The target is an XRE-family transcriptional regulator from Thiolapillus brandeum, and the binder is a 118-residue nanobody.

Target sequence: MHMKQENQQLNIPNKVKQLRKSRGITQVDMAGLLGVTQSKISRLERGVIPITVDELAAIADVLDVPVYTLFQFDQAA

Starting nanobody: QVQLVETGGGLVQPGGSLKLSCAASGSISSLNALGWYRQAPGKQRELVATMNKYGKTESEDSVKGRFTISRDNAKNTVYLQMNSLKPEDTAVYYCNALLVRGLLIKYWGQGTQVTVSS

A model of the two together, with the target as the first chain:
Amino acid sequence: MHMKQENQQLNIPNKVKQLRKSRGITQVDMAGLLGVTQSKISRLERGVIPITVDELAAIADVLDVPVYTLFQFDQAA
Amino acid sequence: QVQLVETGGGLVQPGGSLKLSCAASGSISSLNALGWYRQAPGKQRELVATMNKYGKTESEDSVKGRFTISRDNAKNTVYLQMNSLKPEDTAVYYCNALLVRGLLIKYWGQGTQVTVSS
Repeated sequence: MHMKQENQQLNIPNKVKQLRKSRGITQVDMAGLLGVTQSKISRLERGVIPITVDELAAIADVLDVPVYTLFQFDQAA
Repeated sequence: QVQLVETGGGLVQPGGSLKLSCAASGSISSLNALGWYRQAPGKQRELVATMNKYGKTESEDSVKGRFTISRDNAKNTVYLQMNSLKPEDTAVYYCNALLVRGLLIKYWGQGTQVTVSS
């Protein structure tokens, strides 16, 4: 069994990626829904750029989840 | 259920302008995103410009400052104003719409040819 690592407790970029994929939404589609570029979605999901609070709210709306869902620590899949 | 039909393509000289139109068979105000894509011969279809349901727009770097997406909800029409056209802009341009209703639904037009050539 994998031991929990400190950098896995809160990983908002990965949570966004997992939720997007579970809805069958590509990065290009997500970019269109958010009014941004695909490359921005890619950088955002890889944690290369910060996600603003306003961006998190828009992401939650597009993914049809409550905003607090994006702040939940991941448990096994 | 939504049909998209592009018009306004054609042959234009470098430095010229064109305005593409995309007429929708239903209300565009209920759609989550509107966009234009293009596909040049031998290349993958690429996103050109988008507008989300809140009116936020974005365009790819290669066309930024030259192409502008807009819409007229009363006419159920989305536009692409293309200025300072270059031969590299030669492609078939497609109108696209996204609808989120639990799942993502995508609508595509048939495309309109834009050729930039002297």

The site runs from a target helix bearing D29, G32, L33 and L34 into the loop G35 to T37, with D61 on another helix. Numbering is sequential along each chain, not an antibody scheme, and all mutations are in the binder. Every structure and binding effect described here is computed rather than measured. Each step is compared with the working design, the best so far.

## Step 1: L98T

In CDR3, L98 rests against target D29 and L33. The predicted outcome of L98T is a large loss of binding. No reliable bound structure emerges, perhaps because threonine is too short and polar to cover L33.

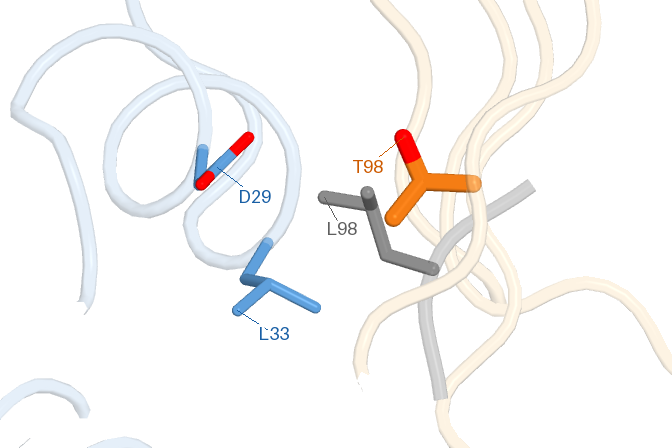
L98T beside target D29 and L33, with the old side chain gray, the new one orange and target residues blue. In every panel, a dashed line is a polar contact in that particular model; some don't hold up in repeat predictions, and the text doesn't count them.

## Step 2: N52D and L98V

N52 in CDR2 lies against target L33 and L34 and hydrogen-bonds to their backbone, while L98 meets D29 and L33. When N52D and L98V are applied, binding is expected to weaken sharply. The nanobody's placement is uncertain, and neither mutation can be blamed alone.

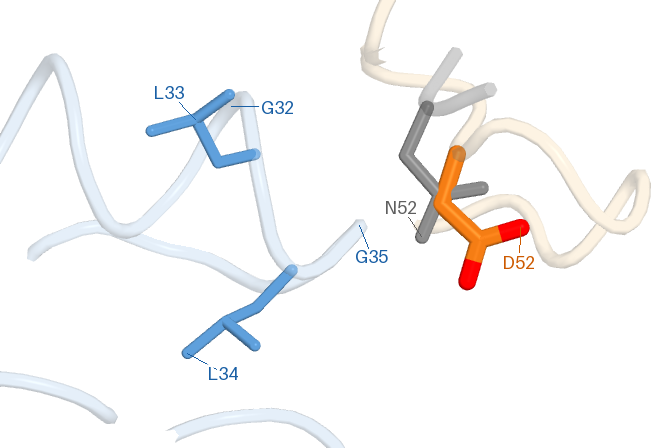
N52D beside target G32 to G35.

## Step 3: K106E

K106 in CDR3 forms a salt bridge with target D29. The K106E change hurts predicted binding. No dependable contacts emerge, but glutamate would probably repel the aspartate that lysine attracts.

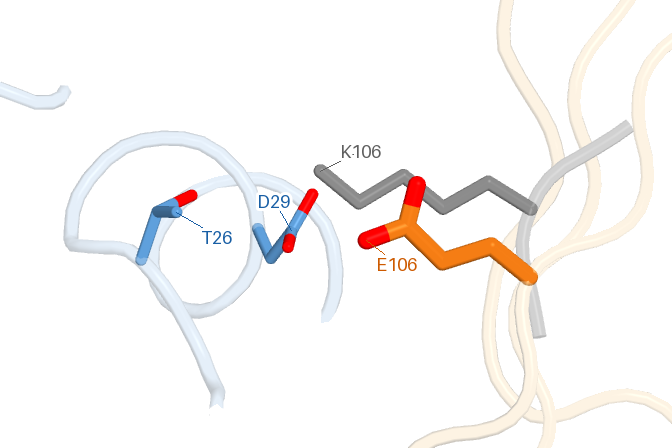
K106E beside target T26 and D29.

## Step 4: A33V and V100W

A33 in CDR1 and V100 in CDR3 both touch target L33. Together, A33V and V100W are predicted to make the nanobody bind far worse. The complex is unresolved, and either larger side chain might crowd that leucine.

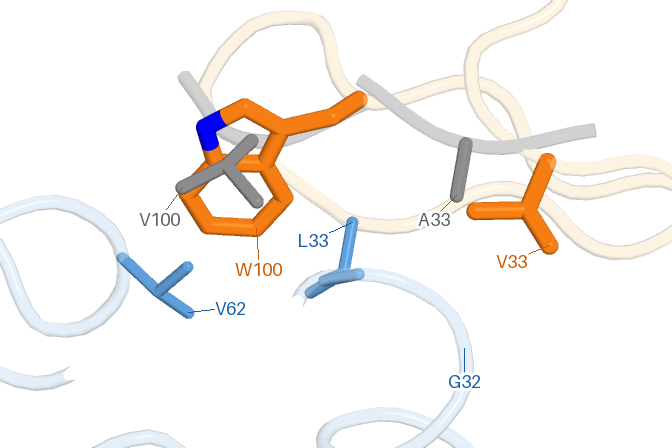
V100W and A33V beside target G32, L33 and V62.

## Step 5: N52K

N52K replaces the amide that bonds to the backbone of target L33 and L34. Against the working design, computed binding is much worse. The variant finds no convincing position, suggesting that a long, charged side chain fits poorly at this helix end.

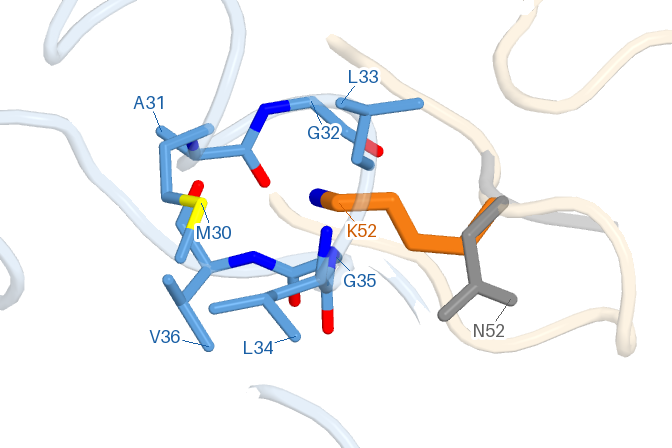
N52K laid onto the earlier design's pose, with target M30 to V36.

## Step 6: N52T and L98R

N52 holds the backbone of target L33 and L34, and L98 covers D29 and L33. The modelled outcome of N52T with L98R is a loss of binding. Arginine could in principle pair with D29, but no trustworthy structure supports that or separates the two effects.

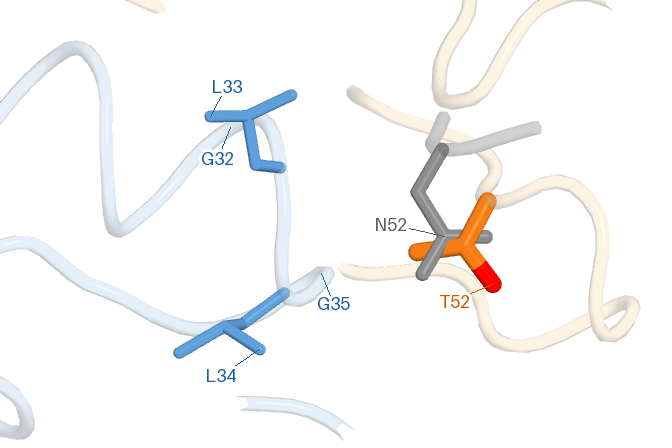
N52T beside target G32 to G35.

## Step 7: N52A

N52A trims away the group that hydrogen-bonds to target L33 and L34. Once it is applied, predicted binding stays about the same. Alanine still touches L34, so a compact fit may matter more than those bonds. The working design keeps N52.

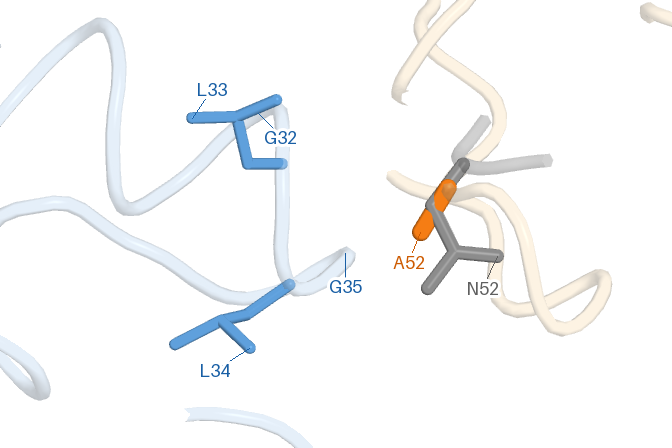
N52A beside target G32 to G35.

## Step 8: A33I and K56H

A33 contacts target L33, and K56 in CDR2 contacts target G35. The A33I and K56H changes hurt modelled binding. The bound arrangement is unclear; crowding by isoleucine is plausible, but histidine may contribute.

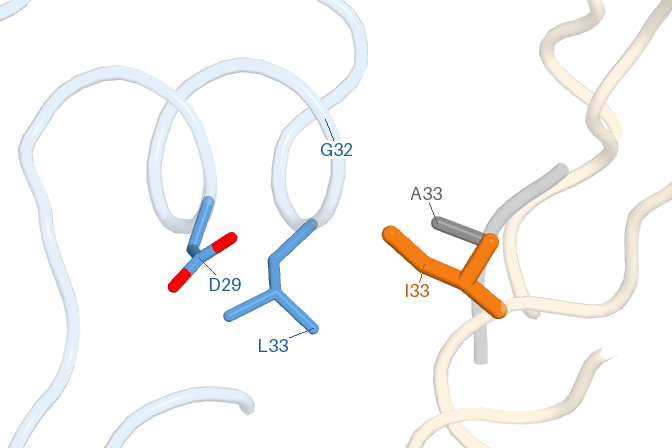
A33I beside target D29, G32 and L33.

## Step 9: M51H and V100L

M51 in CDR2 only grazes target G32, while V100 meets target L33. M51H and V100L are predicted to make the nanobody bind better, and both enter the working design.

H51 makes no consistent target contact, whereas L100 touches both L33 and V62. Binder T50 gains a hydrogen bond to the G32 backbone and contact with G35, while N52 stops packing against L33. Leucine's longer hydrophobic reach may help, though neither mutation is tested alone.

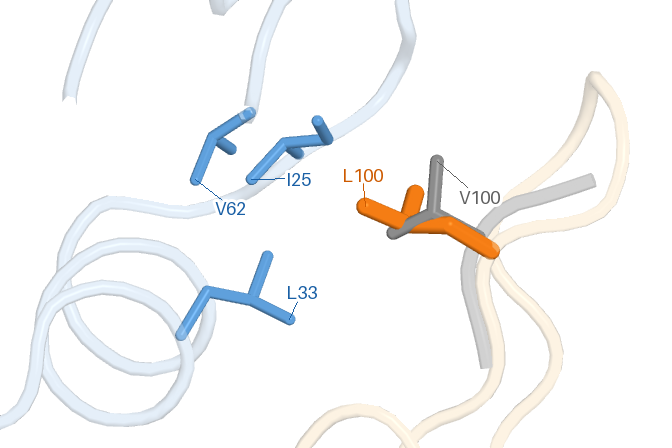
V100L beside target I25, L33 and V62.

## Step 10: L98Y

L98Y puts an aromatic ring where leucine meets target D29 and L33. Compared with the working design, predicted binding is worse. Tyrosine keeps both contacts and adds a hydrogen bond to D29, so the contacts do not explain the loss.

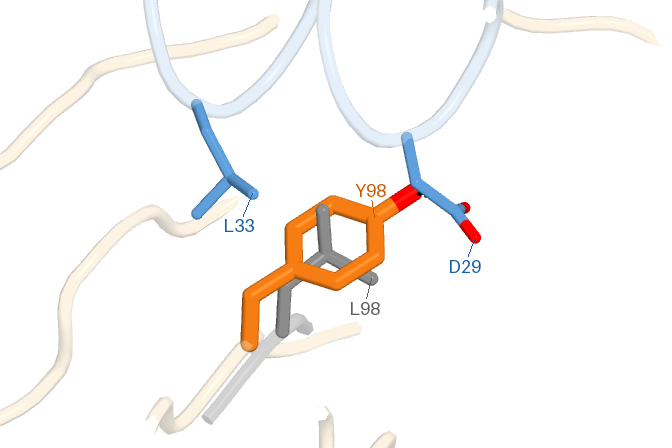
L98Y beside target D29 and L33.

## Step 11: E58I

E58 in CDR2 lies against target V36 and T37. The expected outcome of E58I is weaker binding. Isoleucine retains those neighbours and adds G35, but binder L100 loses target L33. The branched side chain may shift how the nanobody sits.

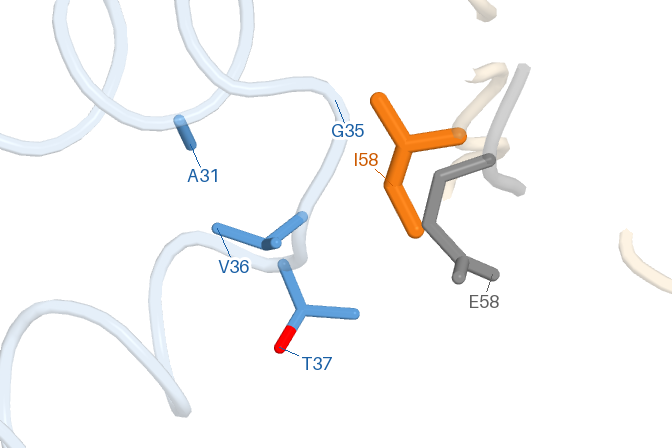
E58I beside target A31, G35, V36 and T37.

## Step 12: T50N and Y54F

In CDR2, T50 touches target G32 and G35 and bonds to the G32 backbone, while Y54 hydrogen-bonds to target D61. With T50N and Y54F applied, modelled binding weakens greatly. No credible complex results. Both hydroxyls are gone, but the cost of each mutation is unknown.

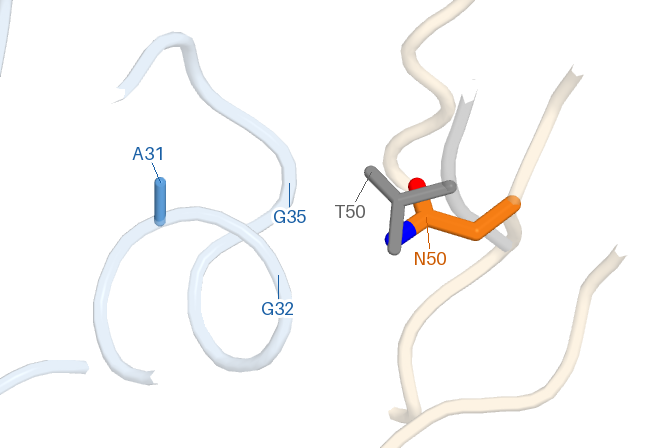
T50N beside target A31, G32 and G35.

## Step 13: L98N

L98N swaps the leucine against target D29 and L33 for a similarly shaped polar residue. The change severely hurts predicted binding and leaves the contacts undefined. Taken with threonine and tyrosine, it suggests that both leucine's hydrophobicity and its shape matter.

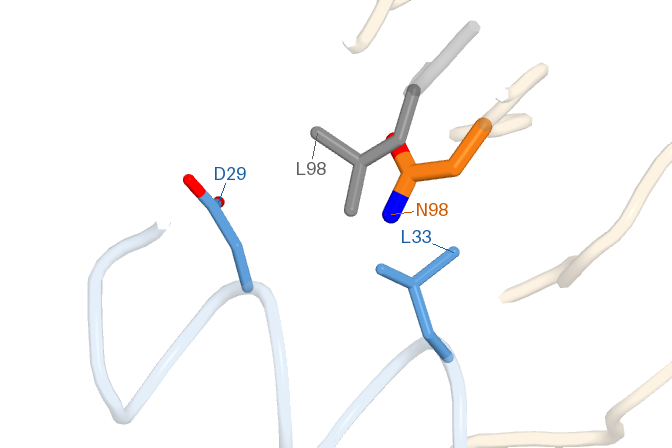
L98N beside target D29 and L33.

## Step 14: A33Y

Binder A33 sits against target L33. A33Y is expected to make the nanobody bind far worse. Without a reliable structure, crowding remains an inference, but it agrees with both earlier variants that enlarge this residue.

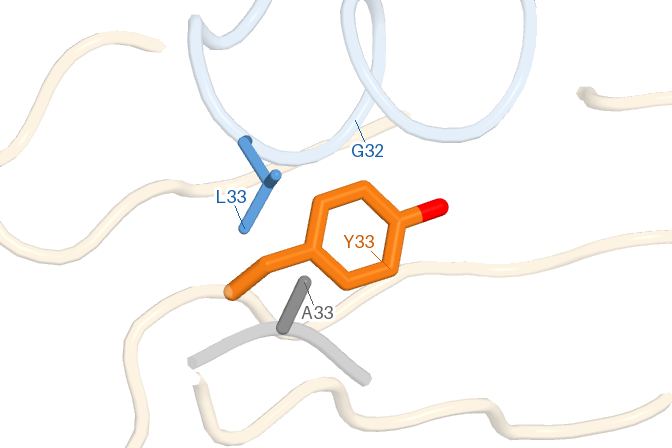
A33Y beside target G32 and L33.

## Step 15: E58A

E58A shortens the side chain touching target V36 and T37. Against the working design, computed binding is better, and the mutation is kept. Alanine touches only V36. Since isoleucine also removes the charge yet fares worse, small size is the likelier advantage.

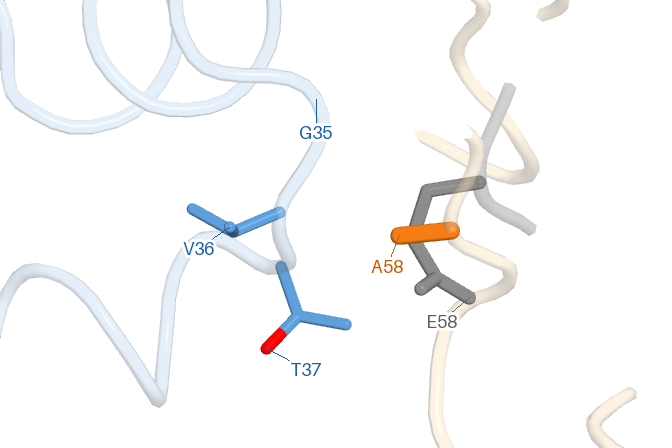
E58A beside target G35, V36 and T37.

## Step 16: N32D and T50P

N32 in CDR1 just brushes target L33; T50 contacts target G32 and G35 and bonds to the G32 backbone. The predicted outcome of N32D with T50P is a gain in binding, and both carry forward.

D32 remains peripheral. Proline gives up the hydrogen bond but touches G32, G35 and now V36. Its compact ring may suit the backbone that these glycines expose, although its contribution is not isolated.

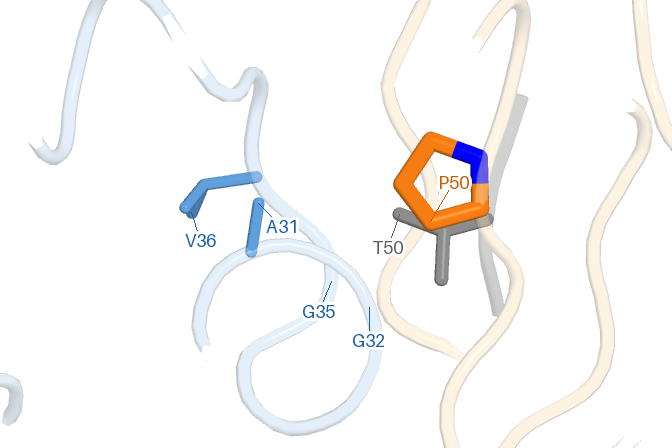
T50P beside target A31, G32, G35 and V36.

## Step 17: S59N

S59 in CDR2 hardly reaches target T37. When S59N is applied, binding is expected to stay roughly unchanged. Asparagine is equally marginal. Binder L47 gains contact with target V28 and A31, and binder E60 hydrogen-bonds to S39, but P50 loses G32. These shifts may cancel, and S59 stays.

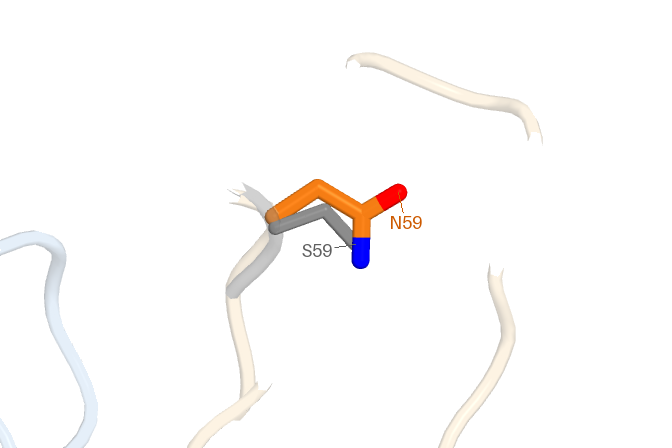
S59N, with no target residue close enough to draw.

## Step 18: Y54N

Y54 now makes only glancing contact with target D61. The Y54N change is about neutral for predicted binding. Asparagine has no lasting target contact, while binder K53 gains a salt bridge to D61 and L47 meets target A31. Tyrosine seems dispensable here, but the working design retains it.

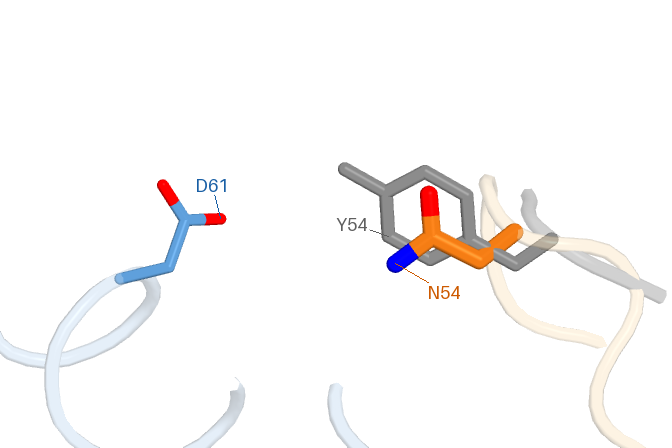
Y54N beside target D61.

## The resulting design

The best design carries N32D, T50P, M51H, E58A and V100L. Its predicted binding is far better than the start's, with moderate confidence in the modelled interface.

Final nanobody: QVQLVETGGGLVQPGGSLKLSCAASGSISSLDALGWYRQAPGKQRELVAPHNKYGKTASEDSVKGRFTISRDNAKNTVYLQMNSLKPEDTAVYYCNALLLRGLLIKYWGQGTQVTVSS

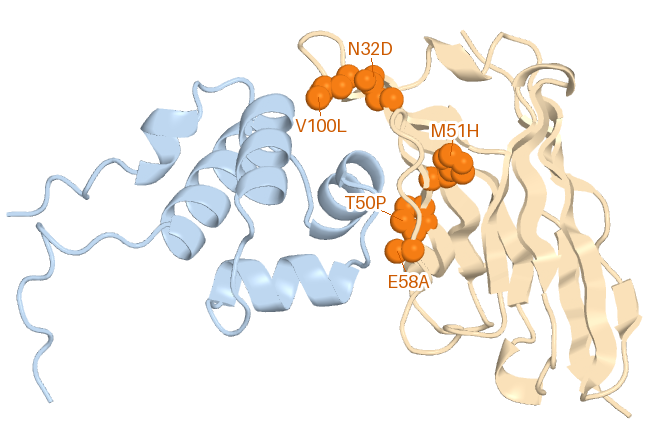
The final complex, with the target pale blue, the binder pale orange and side chains that differ from the start as orange spheres.

## What this target wants

The predictions favor closely fitted hydrophobic cover for target L33, supplied by binder A33, L98 and L104, with L100 reaching target V62. They also favor a positive residue at 106, opposite target D29.

Along target G32 to V36, compact side chains do well: alanine at 58, asparagine or alanine at 52, and proline at 50, though P50, like L100, is tested only with a second mutation. Framework residues extend the final interface, with Y37 against target V28, and E60 touching target T37 and bonding to the Q38 backbone. Binder K56 meets target G35 but lies near the like-charged K40.

The predictions argue against bulk at 33, lysine at 52, isoleucine at 58, polar residues or tyrosine at 98, and negative charge at 106. Overall, they appear to favor a good fit over extra hydrogen bonds.